The starting design is a 114-residue nanobody with no reliably predicted way of sitting on its target, a tetratricopeptide repeat (TPR) protein from Pseudoteredinibacter. All structures and outcomes here are computed, and none has been confirmed by experiment.

Target: MSLDSNIAHQIEELCDRGYQLYDEQSYEAALRVFYQAWLKLPKPQAQYQQAAWVLTAIGDSYYKLSNYSQSIEALNSALHCPGGQLAFIHTRLAQAYYESGDKNSSAEHFQKAEEMDPKQTQKLAPKYRLFIKNNRLKR

Starting binder: QVQLVESGGGLVQVGGSLRLSCVVSGSFGGNIFMGWYRQAPGKRREMVADIDRDGGIEYAGSVKGRFTISRDNAKKTSYLQMNNVKPEDTGVYYCRLEQTGSYWGQGTQVTVSS

The predicted pose of the binder on its target:
Amino acid sequence: MSLDSNIAHQIEELCDRGYQLYDEQSYEAALRVFYQAWLKLPKPQAQYQQAAWVLTAIGDSYYKLSNYSQSIEALNSALHCPGGQLAFIHTRLAQAYYESGDKNSSAEHFQKAEEMDPKQTQKLAPKYRLFIKNNRLKR
Amino acid sequence: QVQLVESGGGLVQVGGSLRLSCVVSGSFGGNIFMGWYRQAPGKRREMVADIDRDGGIEYAGSVKGRFTISRDNAKKTSYLQMNNVKPEDTGVYYCRLEQTGSYWGQGTQVTVSS
Repeated sequence: MSLDSNIAHQIEELCDRGYQLYDEQSYEAALRVFYQAWLKLPKPQAQYQQAAWVLTAIGDSYYKLSNYSQSIEALNSALHCPGGQLAFIHTRLAQAYYESGDKNSSAEHFQKAEEMDPKQTQKLAPKYRLFIKNNRLKR
Repeated sequence: QVQLVESGGGLVQVGGSLRLSCVVSGSFGGNIFMGWYRQAPGKRREMVADIDRDGGIEYAGSVKGRFTISRDNAKKTSYLQMNNVKPEDTGVYYCRLEQTGSYWGQGTQVTVSS
């Protein structure tokens, strides 16, 4: 489903502002802006690829706040939106599952991310890279 | 809708330095890889460097230690600082953006002269 161009532009502007706050490490303020972008979407929101963009931004912000349950919820929702099957989203989900203690889901999503884009996991912090290596060896 | 414009290419002497810029318009502030690729005449396009929003960086082995990628998210700009350039660095340098698809700039020529 395509989105009205004026609404799409407003969402892009809001996401740009949200990520400026995110880059300043003001993640709670970034979340407020990303939720404003979410509210611009006509219901049902999940029919638009812009929903995947906004939900990913929300999930990233919750991840940085160590709110892994909300991060996981937002990122899983993003996967079900048009254009939401991205290696990057699987990577962030895997990191959030790892940090929340669900190592099985973490391994599943890291595997998916690598299958979609082998370079996706090469830049990760050493703890994730070691975890991925150990899970490949057990397979 | 998404546009990438490279600049900063040109002629540079062996051992010299050059800074390339890539400005993104039309939308993406989020979790994206920005990268630089290059192509010499008669050769395939190859990755030079990439950087994600969280600062994760990868370099091709041939440029590691000489080139530095960075990004300025407020300006939606990626930079490639090329130091100690060599003749094999000659080629067209392309900016790449990846999120819901791959987007490429028009390319900027870098020519390393002796």

Numbering runs sequentially along each chain, without an antibody scheme. Each substitution is made in the template, the best binder so far.

## Trial 1: R53→H

R53, in CDR2, has no contacts we can trust. R53→H is evaluated for predicted binding, and the call is unfavorable. The binder's placement stays uncertain, so the structure offers no explanation.

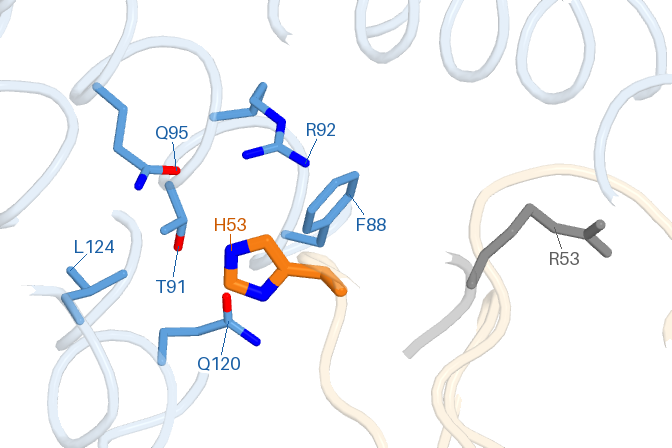
R53→H near target F88 and R92, with the old binder overlaid on the new pose, the old side chain gray, the new orange and the target blue. Here and below, any dashes link polar atoms that lie close in one sampled model; only those that persist from model to model count as bonds in the text.

## Trial 2: D52→R

D52→R reverses a neighboring CDR2 charge, also without an assignable partner. The predicted hold on the target is neither tighter nor looser. No dependable pose emerges, and D52 stays.

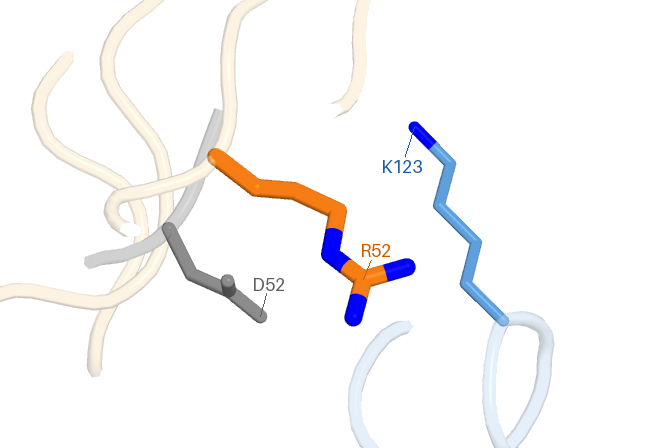
D52→R beside target K123.

## Trial 3: T100→F

T100, in CDR3, likewise has no defined contacts. In this model, T100→F appears to leave the binder better at binding. A credible pose emerges, with F100 against target A52, W53, T56, L86 and F88. The ring probably anchors the loop by covering a largely hydrophobic patch that a small, polar threonine cannot. F100 enters the template.

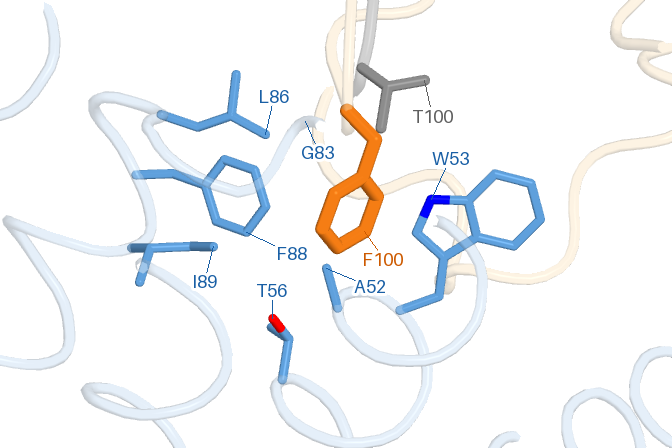
T100→F among target A52, W53, T56, L86 and F88.

## Trial 4: D50→G

D50, in CDR2, forms a salt bridge with target K123. For D50→G, the call on predicted binding is unfavorable. Glycine makes no lasting contact, and binder F33 loses target F88. The missing charge pair is the likely cost, though glycine may also loosen the backbone.

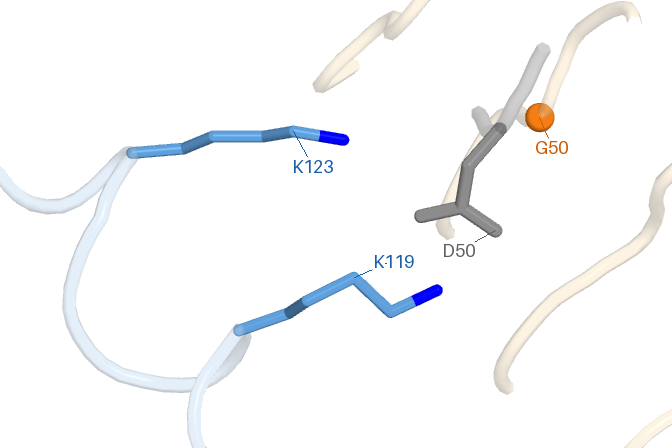
D50→G near target K119 and K123.

## Trial 5: N31→F

N31→F replaces a CDR1 residue with no consistent target contact. The predicted hold is much tighter. F31 finds no regular partner either, but the interface rearranges: binder F28 gains target D16, F33 gains target Q120, and D52 gains target K123. Binder F33 and F100 leave target F88, and R53 leaves target Y19. The benefit seems indirect, perhaps through the shape of CDR1, and F31 is carried forward.

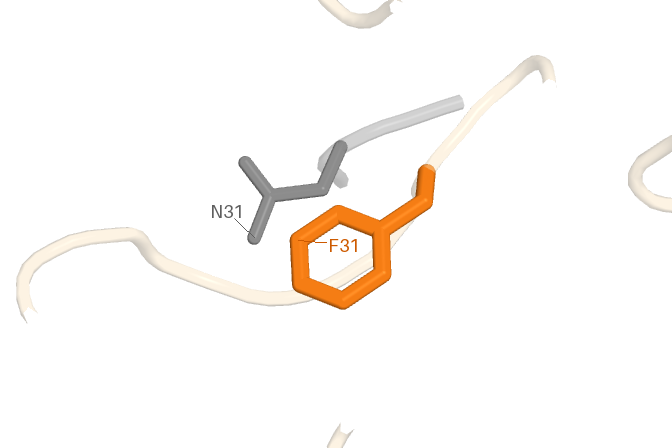
N31→F, with no target residue near enough to draw.

## Trial 6: R53→I

Binder R53 now rests against target Y22. R53→I appears to improve binding in the model. Isoleucine keeps Y22 and adds target F88, although binder D50 loses its packing against target K123. A compact aliphatic group plausibly fits these two rings better than a polar one. I53 joins F31 and F100 in the template.

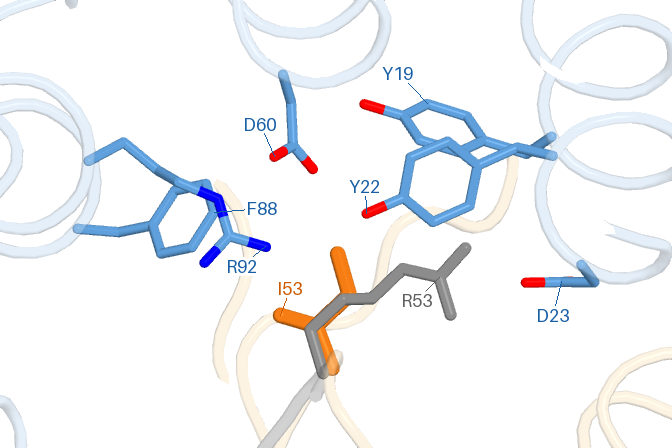
R53→I among target Y19, Y22, F88 and R92.

## Trial 7: F33→Y

F33, in CDR1, lies against target K119. F33→Y adds a hydroxyl, and the call on predicted binding is neutral. Tyrosine keeps the contact, and binder E58 gains a salt bridge to the same lysine. The shared ring probably does the work, and the template retains F33.

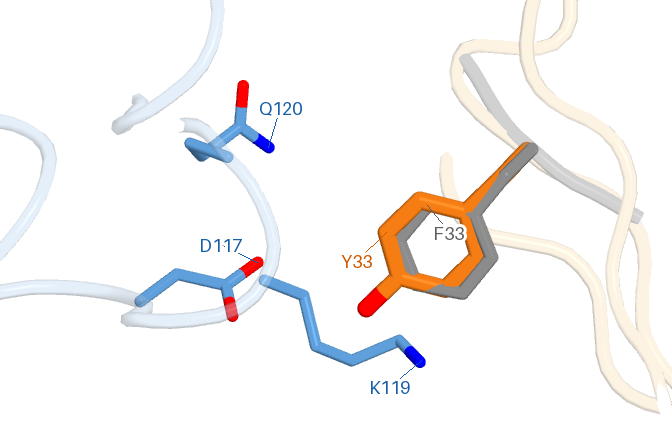
F33→Y beside target D117, K119 and Q120.

## Trial 8: S27→K

S27, in CDR1, only grazes target D16. With S27→K, the modelled hold is much looser. Lysine brushes target E12 and W53 but forms no salt bridge despite the nearby acids. Such marginal contacts do not explain so large a loss.

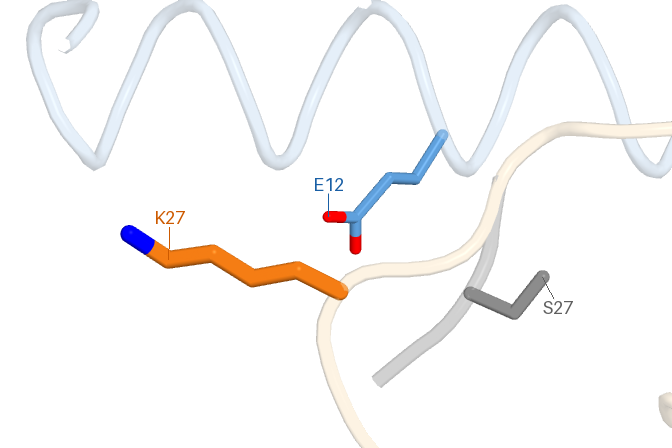
S27→K near target E12, with the old binder overlaid on the new pose.

## Trial 9: S102→D

S102, in CDR3, has no persistent target partner. In this model, S102→D leaves the binder no better or worse at binding. Aspartate also stays unengaged, while target K119 trades a salt bridge with binder D50 for one with binder E98. The exchange may simply balance out, and S102 stays.

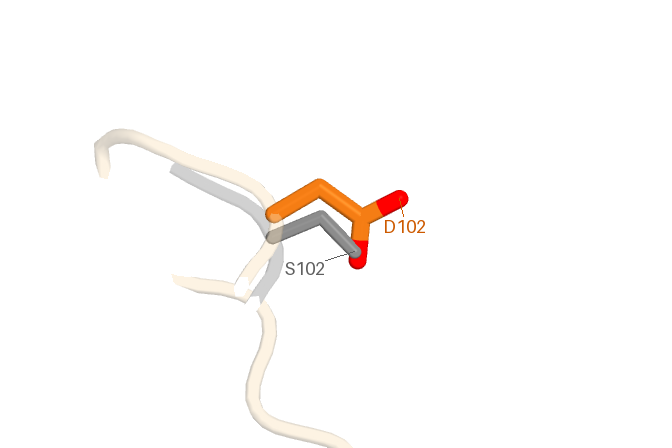
S102→D, with no target residue close enough to show.

## Trial 10: D52→L

Binder D52 makes only glancing contact with target K123. The call on predicted binding for D52→L is strongly unfavorable. Leucine packs against that lysine and the pose shifts: binder F33 gains target F88, and I53 gains target T91 and R92, but binder F28 comes off target C15, D16 and Y19. Losing that patch probably outweighs the new contacts.

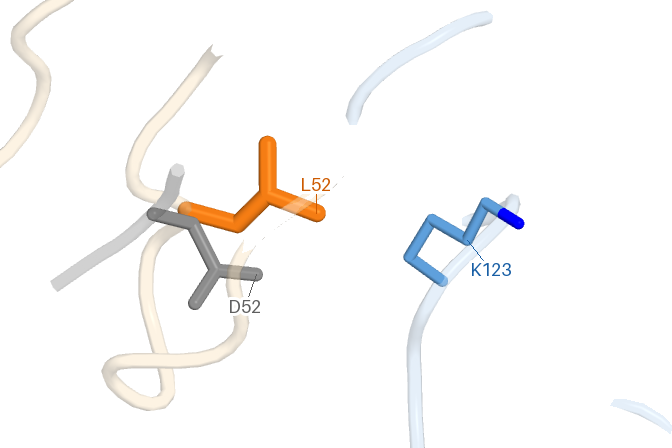
D52→L beside target K123.

## Trial 11: D54→Q

D54, in CDR2, forms salt bridges with target K64 and R92. After D54→Q, the predicted hold is far looser, and the binder can no longer be placed reliably. A longer, neutral amide presumably cannot replace a carboxylate between two positive charges.

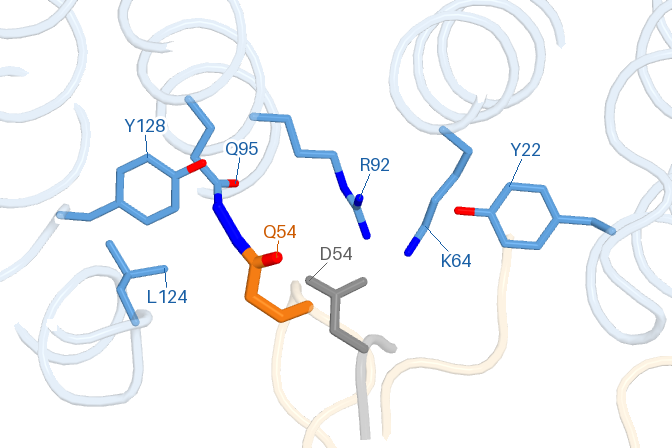
D54→Q near target Y22, K64 and R92.

## Trial 12: F28→D

F28, in CDR1, nestles against target C15, D16, Y19 and W53. In this model, F28→D appears to leave the binder far worse at binding. No trustworthy pose remains. The likely cause is the loss of a broad ring against the target's aromatic side chains.

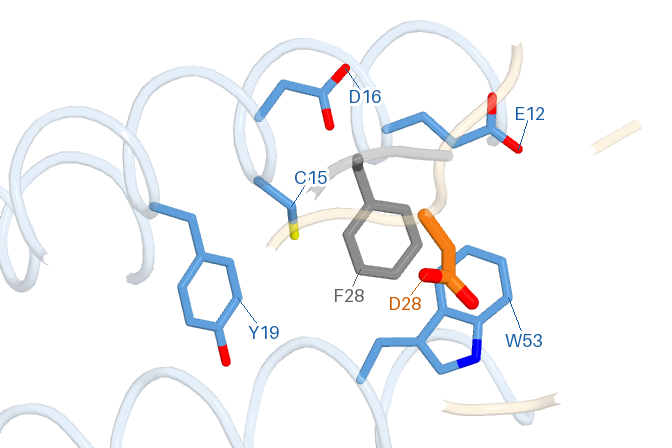
F28→D among target C15, D16, Y19 and W53.

## Trial 13: F28→R

F28→R puts a long, positive side chain in place of the ring that covers target C15, D16, Y19 and W53. The call on predicted binding is strongly unfavorable, and the pose is again uncertain. Complementing the nearby target acids E12 and D16 apparently cannot make up for the ring's packing.

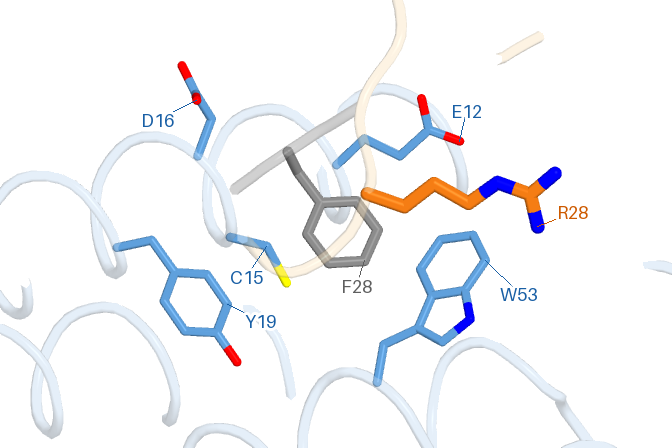
F28→R overlaid on the template's pose, near target E12, D16, Y19 and W53.

## Trial 14: D54→T

D54→T places a short, hydroxyl-bearing residue where aspartate pairs with target K64 and R92. The computed hold is much looser, with no well-defined pose. Two neutral polar replacements of different lengths fare alike, suggesting that the negative charge is what matters.

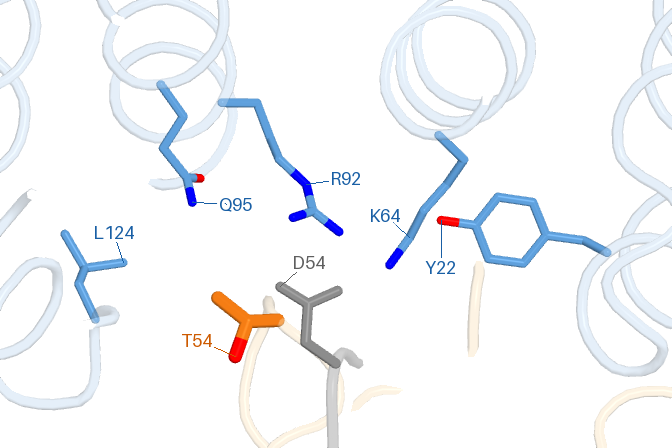
D54→T near target K64, R92 and Q95.

## Trial 15: E58→Y

E58, in CDR2, both lies against target K123 and forms a salt bridge with it. E58→Y appears to make modelled binding far worse. The binder loses its settled placement, probably because tyrosine, whatever packing it might offer, cannot supply the charge pair.

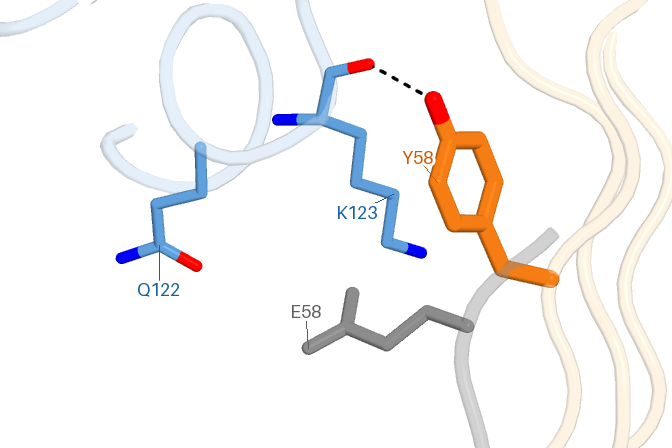
E58→Y beside target Q122 and K123.

## Trial 16: F28→L

F28→L sets an aliphatic side chain where the ring meets target C15, D16, Y19 and W53. For predicted binding, the call is strongly unfavorable. Leucine retains only W53. Binder F33 and D50 lose their respective packing and salt bridge with target K119, while target D23 loses packing with binder N73 and gains a salt bridge with binder R71. Hydrophobicity alone seems insufficient without the ring's breadth and flatness.

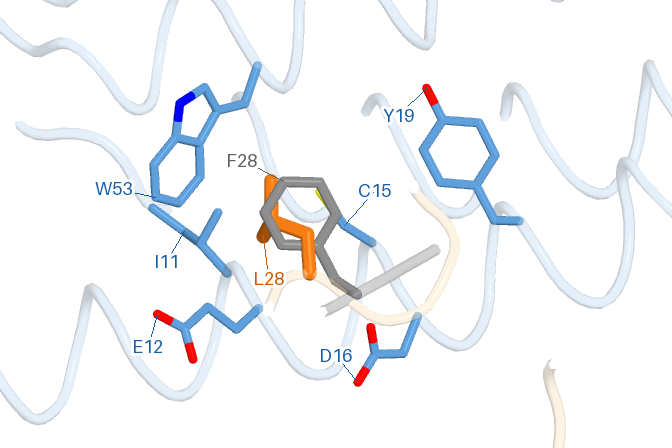
F28→L among target C15, D16, Y19 and W53.

## What the target wants

The best design carries T100→F, N31→F and R53→I, and is predicted to bind far better than the start, through a well-defined interface.

Final binder: QVQLVESGGGLVQVGGSLRLSCVVSGSFGGFIFMGWYRQAPGKRREMVADIDIDGGIEYAGSVKGRFTISRDNAKKTSYLQMNNVKPEDTGVYYCRLEQFGSYWGQGTQVTVSS

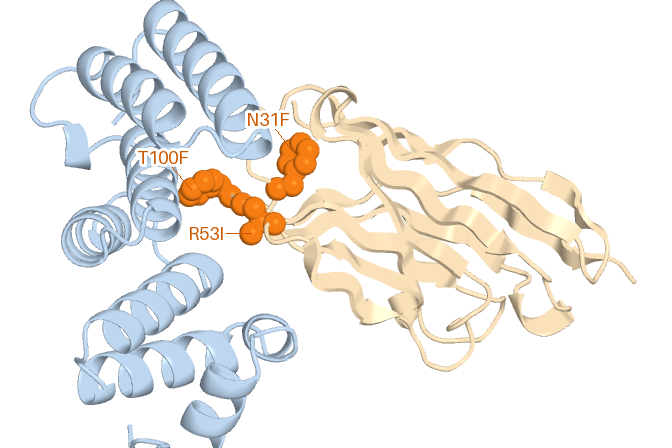
The final complex, with the target pale blue, the binder pale orange, and the substituted F31, I53 and F100 side chains as orange spheres.

The predictions favor two aromatic anchors around target W53: binder F28, which also covers target C15, D16 and Y19, and binder F100, which also meets target A52, T56 and L86. They favor aliphatic packing nearby, with binder I53 against target Y22 and F88, the latter shared with binder I32. Phenylalanine at binder position 31 seems to help indirectly, and either phenylalanine or tyrosine serves at 33.

They also favor binder acids facing the target's basic residues: D54 for K64 and R92, D50 for K119 and K123, and E58 for K123. In the framework, N73 hydrogen-bonds to target D23 and K76 pairs with target D16, though no trial tests either.

On these predictions, avoid removing those three acids, exchanging the ring at binder position 28 for a charge or a smaller hydrophobe, and introducing histidine at 53, lysine at 27 or leucine at 52. As the last two suggest, a residue that scarcely meets the target is not necessarily free to change.